Designing a minibinder for SAP18

An exposed strand edge, a greasy patch and a scattering of charges each ask for different chemistry, and this site on SAP18, a histone deacetylase complex subunit, presents them together. A binder has to offer backbone hydrogen bonds and cover nonpolar surface without stranding the charged groups nearby. All structures and outcomes here are computed, so the effects on binding, however plausible, have not been measured.

Target sequence: MALESRITQEEIKKEPEKPIDREKTCPLLLRVFTTNNGRHHRVDEFNRGNVPSSELQIYTWMDATLKELTGLVKEVYPDARKKGTMFNFAIVFPDNRSKMYRLKDIGSTVSGRKGTDDAMTLQSQRFQIGDYLDIAITPPNRASLLGPRMRPF

Starting binder, 87 residues: QKYKVKVILYNDDGEPELVAKVEIEKARSDLELAALAADKLKDFMKKIKKILASSPRFNLIKTSDGKFIFILTTKDGKTEFRIEIEQ

This is the structural model for those sequences.
């Protein structure tokens, strides 16, 4: 008779995430890139070993939440503490097929407000060692940004 | 090359208070800089020990312009202690 297993090989390999004891775990280097115009960096800025210039090197753990990471970004950029500032998080990772980088939006936070993504962790989004984190910061006046026709050149 | 080290404690209202400035003359690595900063700050160790006994979360941030920010937060994310190191 056919096998009655309800578990595929992928389901068996998907183990529960381990809790992290930060006192016993070496932190990872999280390479974070920020914008202040509400748009993520273009993925081609990460190709051929390049990275955008706005790098923050944060030593943290895989159980870091989006709320925690937002707080760390605010320690570097105090203007982002302004109520209503939006933080859009994306993982930047290499695509196996094209060998080019891709960007996956994962969630957002807002200064001065509780959000449903606040408790989301890097490990819950399958962040891997060597991935980048891109954070698009939108000031509270909304990025009614200059359109392409209003750019200085 | 001199590094300026600022020690910042956060009061009960969450407001930062600069409590010390020290200088470090020379460091050969990020780790050595952290160790030299810790040595210069021994006089604040009593307050730091009390914060550390509460099992805080540690974060180190290095910016692209070479500034280091060491942060101790509570498990719920409230910052209690901050060290800034810059040239």
């Amino acid at each position: 008779m056919a096998l009655e297993s309800r578990i595929t090989q992928e389901e068996i390999k998907k183990e529960p995430e381990k809790p992290i004891d930060r006192e016993k775990t070496c932190p990872l280097l999280l390479r974070v890139f920020t914008t202040n115009n509400g748009r993520h960096h273009r993925v081609d800025e990460f190709n051929r070993g390049n990275v955008p210039s706005s790098e923050l090197q944060i030593y943290t753990w895989m159980d870091a939440t989006l709320k925690e990471l937002t707080g760390l970004v605010k320690e570097v950029y105090p203007d982002a503490r302004k109520k209503g500032t939006m933080f859009n998080f994306a993982i930047v990772f290499p695509d196996n097929r094209s060998k080019m980088y891709r960007l996956k939006d994962i969630g957002s936070t807002v200064s001065g407000r509780k959000g449903t993504d606040d408790a989301m962790t890097l490990q819950s989004q399958r962040f891997q060692i060597g991935d980048y984190l891109d954070i698009a910061i939108t000031p509270p006046n909304r990025a009614s940004l200059l359109g392409p026709r209003m750019r200085p050149f | 090359q001199k590094y300026k080290v600022k020690v910042i404690l956060y009061n009960d209202d969450g407001e930062p208070e600069l409590v010390a400035k020290v200088e470090i003359e020379k460091a050969r690595s990020d780790l050595e800089l952290a160790a030299l900063a810790a040595d210069k700050l021994k006089d604040f160790m009593k307050k730091i020990k009390k914060i550390l006994a509460s099992s805080p979360r540690f974060n180190l941030i290095k910016t692209s312009d070479g500034k280091f920010i060491f942060i101790l937060t509570t498990k719920d994310g409230k910052t209690e202690f901050r060290i800034e190191i810059e040239q």

At the start, the binder's third strand lies alongside the target strand that includes Q57 and Y59. Next to it, a target helix presents nonpolar L72 and V76 among acidic E68 and E75. Each trial modifies the template, meaning the best design so far, and is compared with it.

1. What comes of changing I to M at position 61, I to N at 69 and I to K at 71? Result: The combination is computed to be unfavorable, and the template stays. In the template, binder I61 nestles against target I58, L72 and V76, while binder I69 touches target V76 and binder I71 rests on target E75. The variant cannot be placed reliably, so its contacts are unknown. Trading branched hydrocarbons for flexible or polar side chains probably weakens this nonpolar cluster.

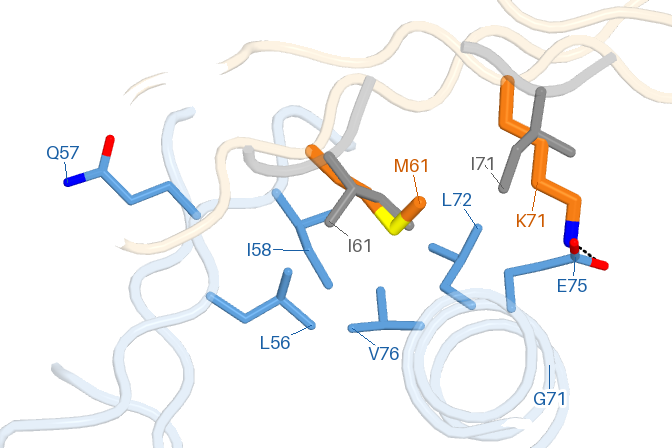
I to M at position 61 and I to K at 71 near target I58, L72, E75 and V76, with old side chains gray, new ones orange and target residues blue. Each close-up shows one of several predicted models, with close polar atoms joined by dashes; the discussion ignores those that don't recur across predictions.

2. How does the binder fare with Y to M at position 10, I to L at 61 and K to Y at 62? Result: These changes are computed to be unfavorable and are dropped. No dependable binding arrangement emerges. Methionine cannot reproduce the hydrogen bond from binder Y10 to target E75, and leucine branches differently from isoleucine. Binder K62 bonds to target Q57 through its backbone, which tyrosine could in principle also do.

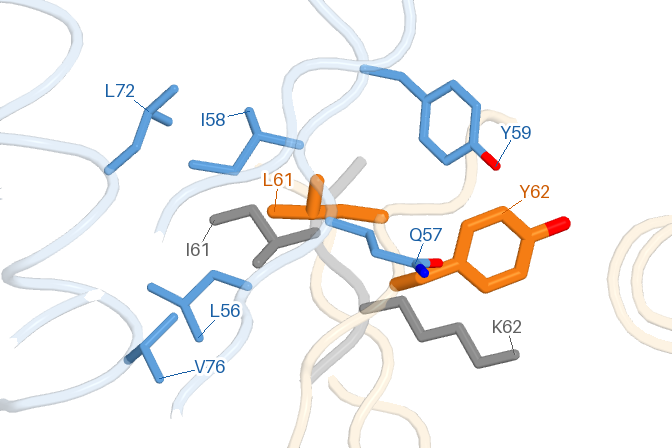
I to L at position 61 and K to Y at 62 near target Q57, I58, L72 and V76, with the variant laid onto the earlier design's pose.

3. What about L to F at position 60, I to L at 61 and T to V at 79? Result: The template is kept, as this set is computed to be unfavorable. Binder L60 pairs its backbone with target Y59 and leans on that residue, and binder T79 hydrogen-bonds to target E75. Valine lacks the hydroxyl for that bond, but with the variant's position uncertain, no single change can be blamed.

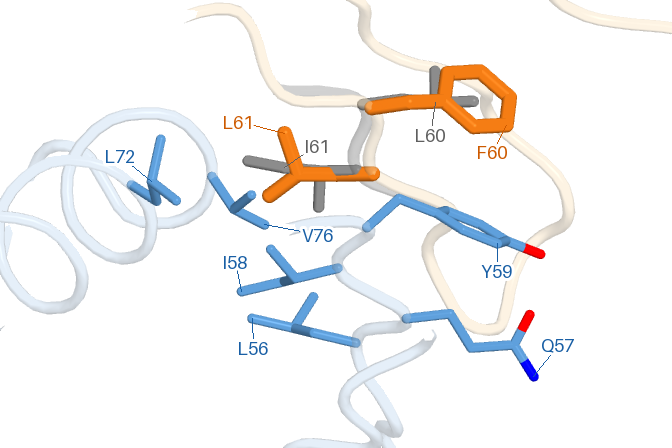
L to F at position 60 and I to L at 61 near target I58, Y59, L72 and V76.

4. What follows from S to E at position 55, N to W at 59 and T to Y at 79? Result: The variant is computed to be unfavorable and is set aside. Its placement is unresolved. Binder N59 hydrogen-bonds to target T60 and sits against target L72, a spot where tryptophan may be too bulky. Binder S55 only grazes target E23, but a glutamate there could bring like charges together.

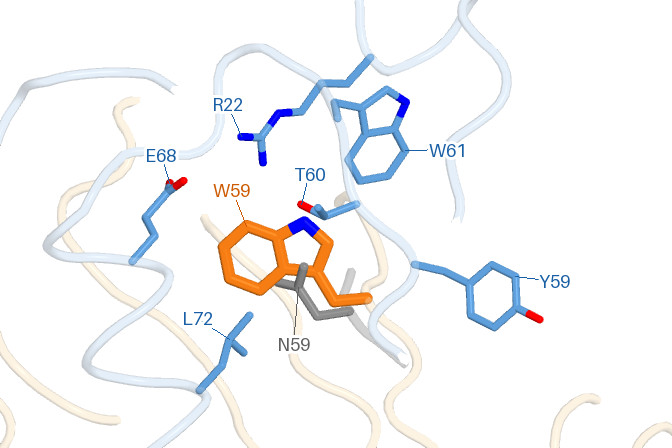
N to W at position 59 near target T60, E68 and L72.

5. What is the effect of S to D at position 55, F to L at 58 and I to V at 69? Result: Together they are computed to be unfavorable, leaving the template as it is. The model finds no convincing fit. Shortening binder I69 may loosen its contact with target V76, and binder F58, which brushes target W61, loses its ring. As before, an acid at binder position 55 might repel target E23.

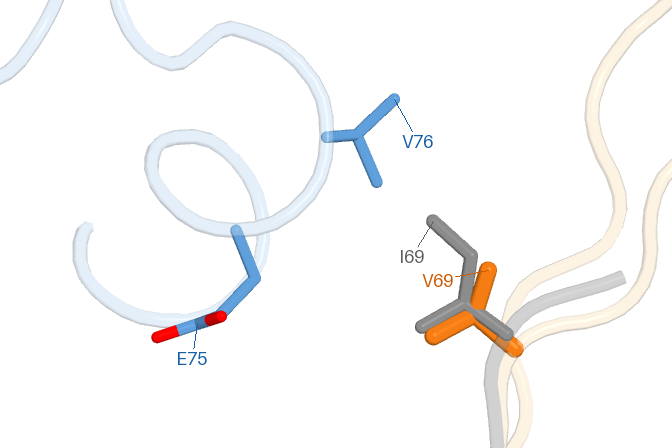
I to V at position 69 near target E75 and V76.

6. How do K to R at position 21, F to Y at 58 and E to L at 80 turn out? Result: This set is computed to be favorable and becomes the template. Binder Y58 settles against target W61, which phenylalanine only skimmed, while binder positions 21 and 80 make no lasting contact before or after. Closer aromatic contact is a plausible reason, though it is not tested alone. The gain comes despite lost hydrogen bonds from binder Y10 to target E75 and from binder S64 to the backbone of target S53.

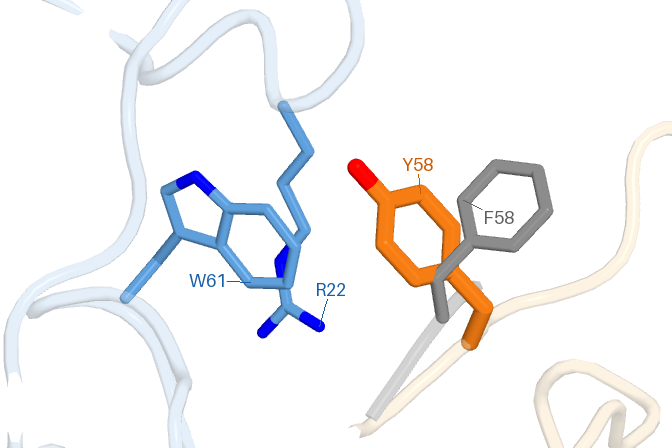
F to Y at position 58 near target R22 and W61.

7. What does S to A at position 64 do on its own? Result: It is computed to be roughly neutral and is not adopted. Alanine in this binder loop makes the same backbone hydrogen bond with target E55 as serine does. The hydroxyl therefore seems to contribute little in this template.

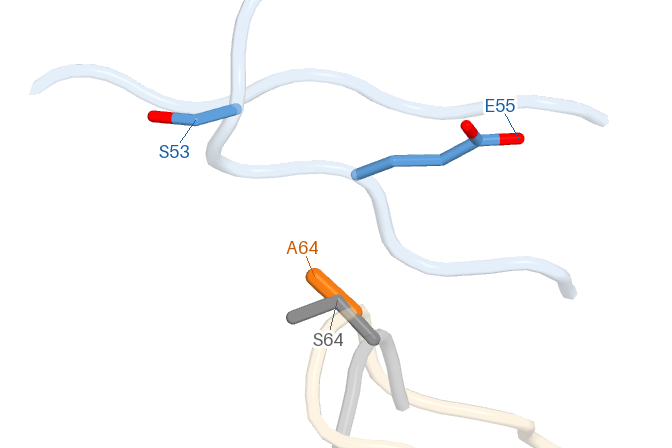
S to A at position 64 near target S53 and E55.

8. What happens with E to R at position 17, S to K at 64 and D to E at 65? Result: The outcome is computed to be unfavorable, so the template stands. Binder K64 loses the backbone bond with target E55 and only skims that residue and target S53. Binder positions 17 and 65 have no regular target partner in either design. A long side chain may suit this loop poorly, even with an opposite charge nearby.

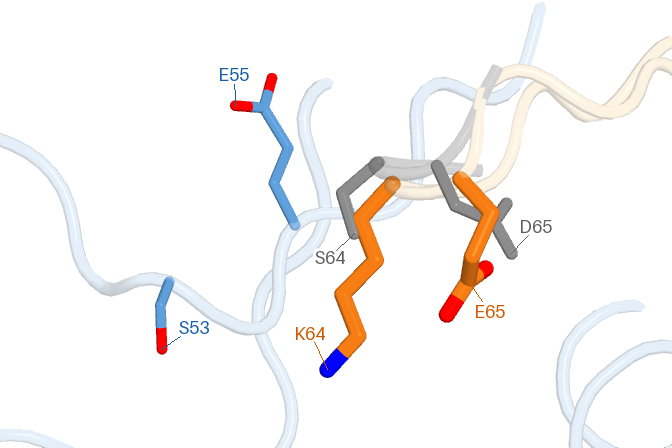
S to K at position 64 and D to E at 65 near target S53 and E55.

9. Where do R to G at position 57, L to A at 60 and I to Q at 71 lead? Result: They are computed to be strongly unfavorable and are discarded. The variant has no trustworthy docked position. Glycine removes the salt bridge from binder R57 to target E68, alanine leaves little to cover target Y59, and glutamine makes the contact with target E75 more polar. These probable costs seem to outweigh any relief of the repulsion between binder R57 and target R22.

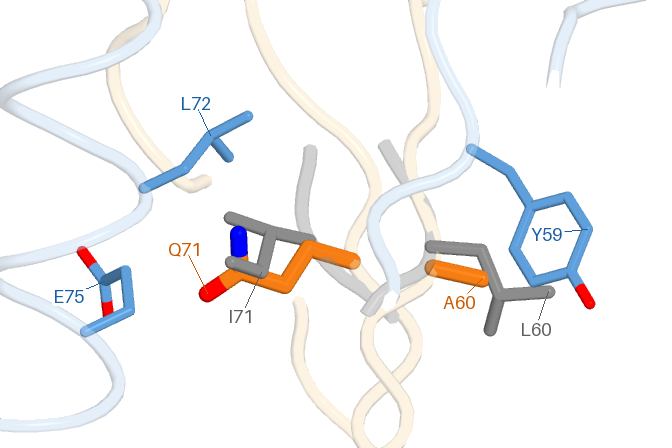
L to A at position 60 and I to Q at 71 near target Y59, L72 and E75.

10. What do A to L at position 34, D to E at 43 and T to P at 79 bring? Result: The trio is computed to be favorable and is carried forward. Proline gives up the hydrogen bond from binder T79 to target E75, and none of the new residues holds a persistent target contact. The contacts do not explain the gain. Proline might stiffen its loop, or the other changes might steady the binder's helix.

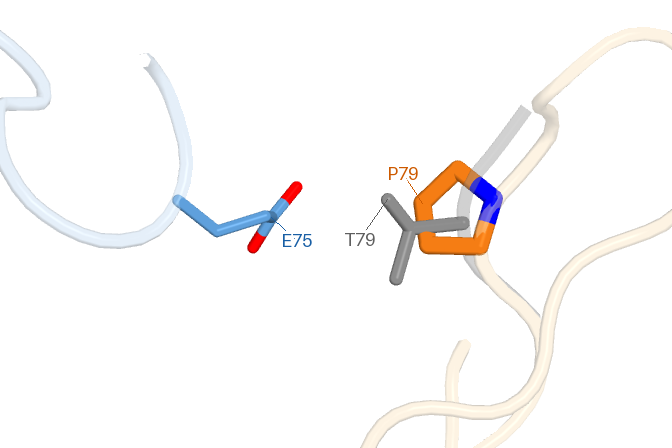
T to P at position 79 near target E75.

11. How does the design respond to S to Q at position 64, I to R at 69 and I to F at 71? Result: This variant is computed to be highly unfavorable, and the template is retained. Its new contacts cannot be established. Arginine puts a charge where binder I69 meets nonpolar target V76, phenylalanine adds bulk beside target E75, and glutamine enlarges the loop residue facing target E55. Any of these could spoil the fit.

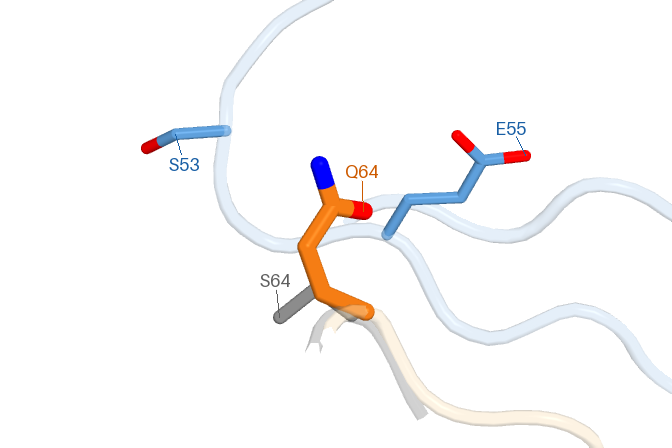
S to Q at position 64 near target S53 and E55.

12. What if the changes are N to L at position 59, K to T at 62 and S to T at 64? Result: They are computed to be unfavorable by a wide margin and are not kept. In this template, binder N59 hydrogen-bonds to target T60 and E68. Leucine is similar in size but has no polar tip, so it could leave those partners unsatisfied. The complex is too uncertain to show whether the backbone bonds at binder positions 62 and 64 survive.

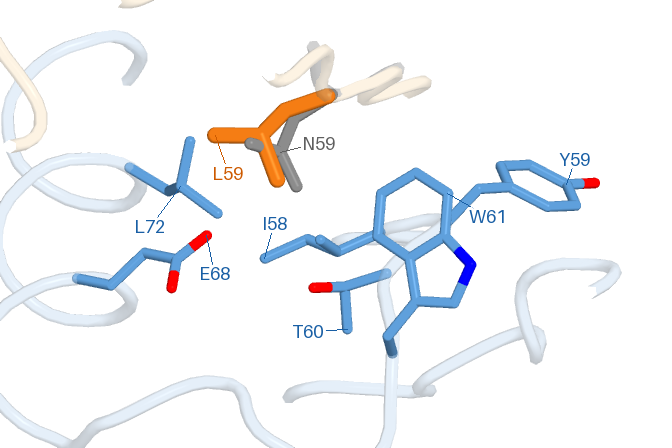
N to L at position 59 near target T60, E68 and L72.

13. What results from Y to P at position 58, L to D at 60 and I to L at 61? Result: The effect is computed to be strongly unfavorable, and the template holds. No credible complex is predicted. Proline fits poorly in most strands and removes the binder ring that meets target W61, while aspartate replaces a greasy contact with target Y59 by a charge. The pairing strand itself may be disrupted.

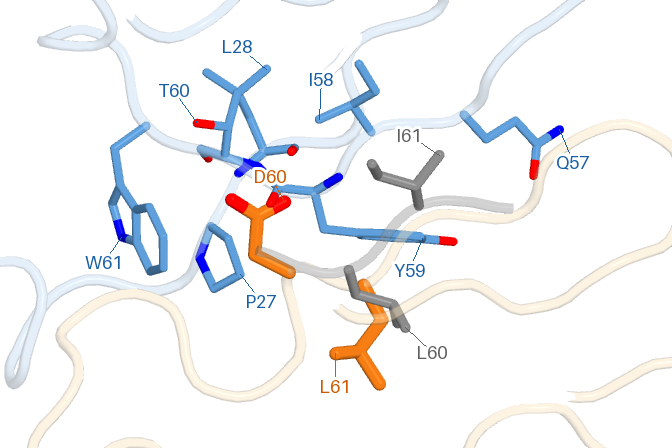
L to D at position 60 and I to L at 61 near target I58, Y59 and W61, with the variant laid onto the earlier design's pose.

14. And at the same sites, Y to R at position 58, L to M at 60 and I to V at 61? Result: These too are computed to be highly unfavorable and are left behind. All are compatible with a strand, yet the binding geometry is unresolved. Valine may underfill the space among target I58, L72 and V76, and arginine may be a poor substitute for the ring beside target W61.

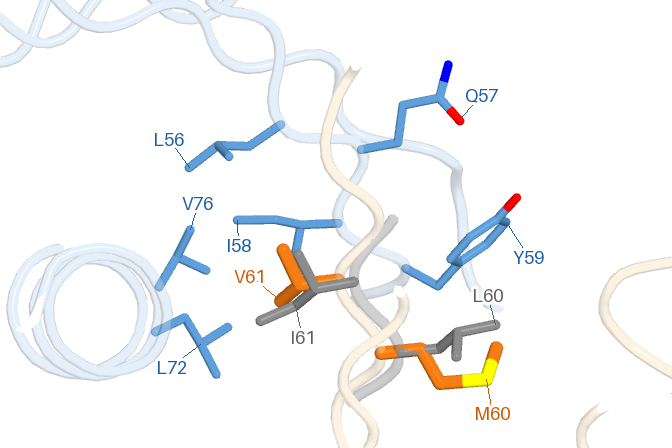
L to M at position 60 and I to V at 61 near target I58, Y59, L72 and V76.

15. How do Y to K at position 10, L to F at 60 and K to H at 62 compare? Result: The set is computed to be unfavorable, so nothing is carried forward. Binder F60 and H62 keep the backbone bonds with target Y59 and Q57, and F60 still leans on target Y59. Binder K10 loses tyrosine's faint contact with target E75, and binder R82 stops bonding to the backbone of that glutamate. These losses may outweigh new contacts from binder R57 to target E68 and binder P79 to target E75.

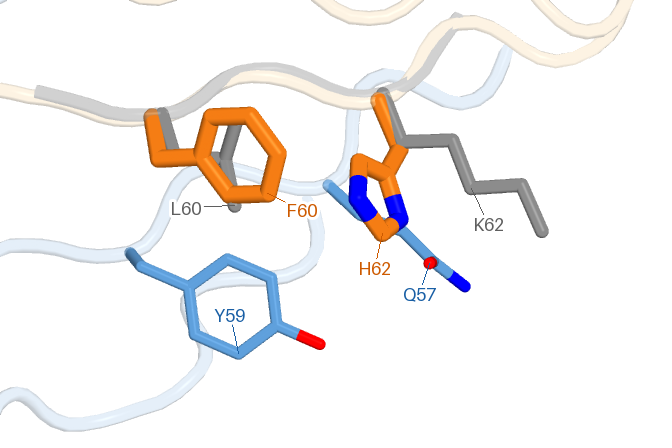
L to F at position 60 and K to H at 62 near target Q57 and Y59.

16. What is the outcome of K to R at position 62, S to K at 64 and L to A at 72? Result: The combination is computed to be markedly unfavorable, with a large drop, and is rejected. Binder R62 and K64 preserve the backbone bonds with target Q57 and E55, and binder position 72 has no sustained target contact either way. The interface offers no clear explanation. Shrinking that leucine might undermine the binder's own fold.

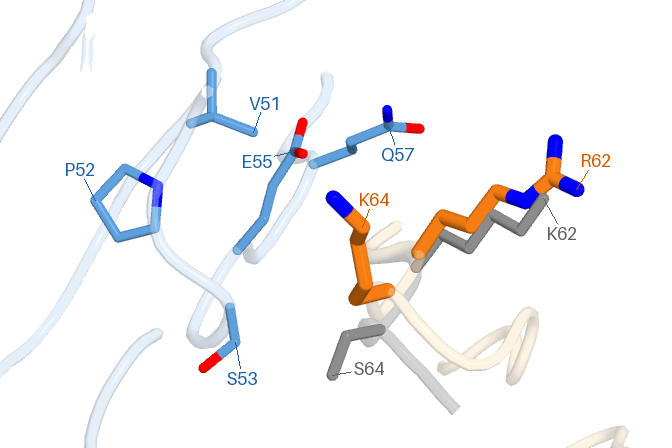
K to R at position 62 and S to K at 64 near target S53, E55 and Q57.

17. What does E to D at position 84 do by itself? Result: This change is computed to be favorable and enters the template. Neither acid, in the binder's fifth strand, stays in touch with the target. Elsewhere, binder Y10 and P79 come to rest against target E75, and binder D76 against target K67. The effect appears indirect, perhaps a small shift in how the sheet sits on the target helix.

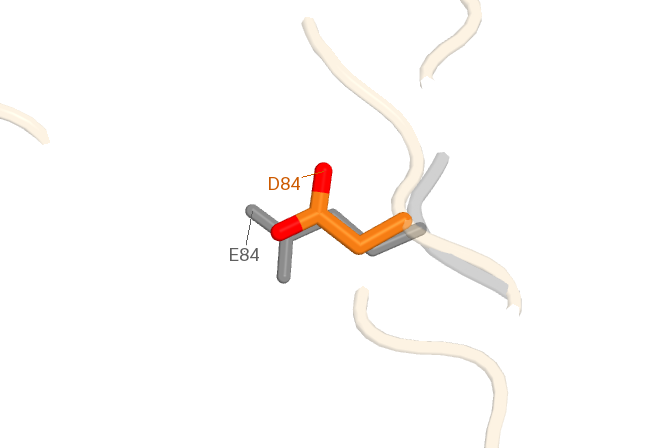
E to D at position 84, with no target residue close enough to be drawn.

18. What comes of L to V at position 31, K to D at 78 and I to M at 83? Result: The variant is computed to be strongly favorable and takes over as the template. Binder V31 fits against target P27 and Y59, where leucine had no stable contact. On the same binder helix, D30 now touches and hydrogen-bonds to target Y59, and L34 reaches target P27. The smaller valine may let the helix approach, although binder D78 and M83, which make no lasting target contact, could also contribute. Meanwhile, binder S64 loses its backbone bond with target E55, and target E75 loses its contact with binder Y10 and its backbone's bond to binder R82.

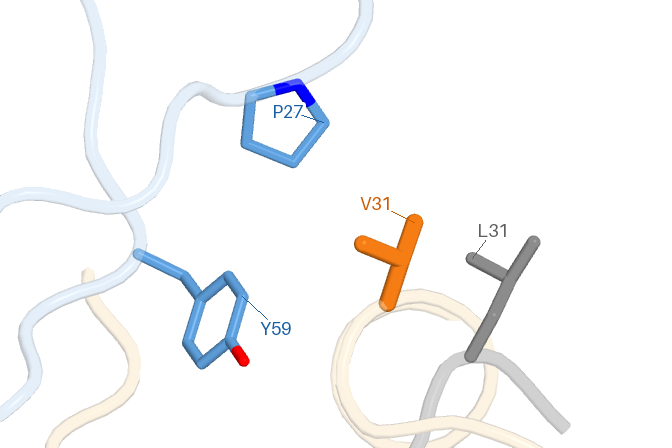
L to V at position 31 near target P27 and Y59, with the old binder laid onto the new pose.

19. What happens with K to R at position 62, T to S at 73 and P to I at 79? Result: The set is computed to be about neutral, and the template stays. Binder R62 keeps the backbone bond with target Q57 and also lies against it, binder I79 touches target G71 as well as E75, and binder S73 gives up a slight contact with target L72. Elsewhere, binder Y10 meets target E75, binder L34 meets target Y59, and binder K42 forms a salt bridge with target E23. Extra contacts need not raise predicted affinity.

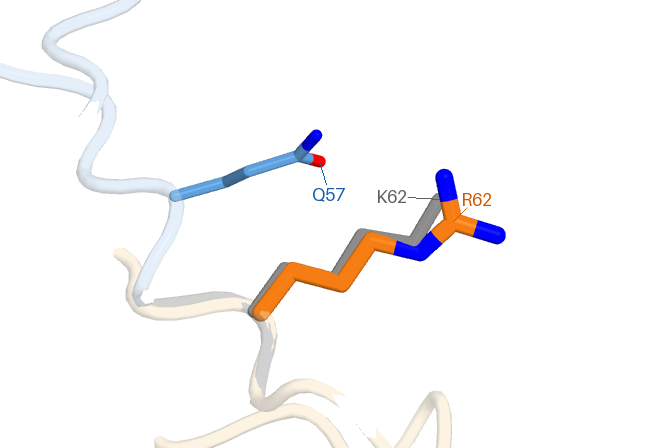
K to R at position 62 near target Q57.

The best design overall comes from trial 18 and also carries the changes from trials 6, 10 and 17. It is predicted to bind far better than the starting design, with a confidently modelled interface.

Final binder: QKYKVKVILYNDDGEPELVARVEIEKARSDVELLALAADKLKEFMKKIKKILASSPRYNLIKTSDGKFIFILTTKDGDPLFRMDIEQ

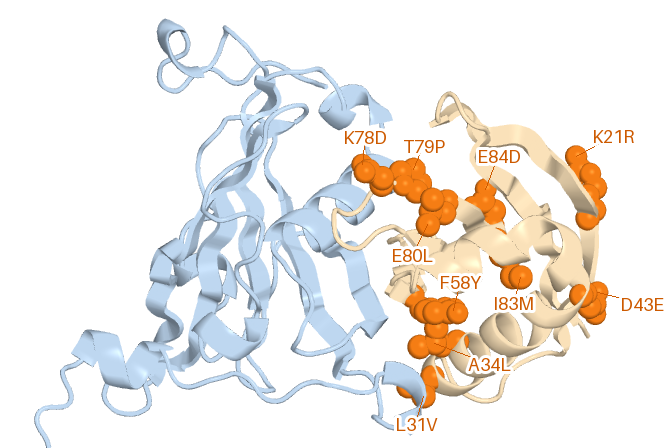
The whole final complex, with the target pale blue, the binder pale orange and the side chains that differ from the start as orange spheres.

What does SAP18 want from a binder? The predictions favor a strand whose backbone at positions 60 and 62 pairs with target Y59 and Q57. Along it, they favor isoleucine at 61 against target I58, L72 and V76, leucine at 60 over target Y59, and a compact polar asparagine at 59 for target T60 and E68. Binder R57 supplies a salt bridge to target E68. Tyrosine is the favored residue at 58, although its final contact is a backbone-mediated hydrogen bond with target R22.

On one flank, the predictions favor a helix with nonpolar V31 and L34 covering target P27, Y59 and W61, and D30 hydrogen-bonding to target Y59. On the other, binder I71 and P79 rest against target E75, while binder R82 forms a salt bridge with it and binder Y10, in the final model, a hydrogen bond.

The predictions argue against replacing binder N59 or the isoleucines at 61, 69 and 71, putting proline or an acid in the middle of the pairing strand, and enlarging the residue at 64. These warnings come from grouped changes, so each is an inference. Positions away from the interface also deserve attention, since shortening the acid at 84 is by itself computed to be favorable.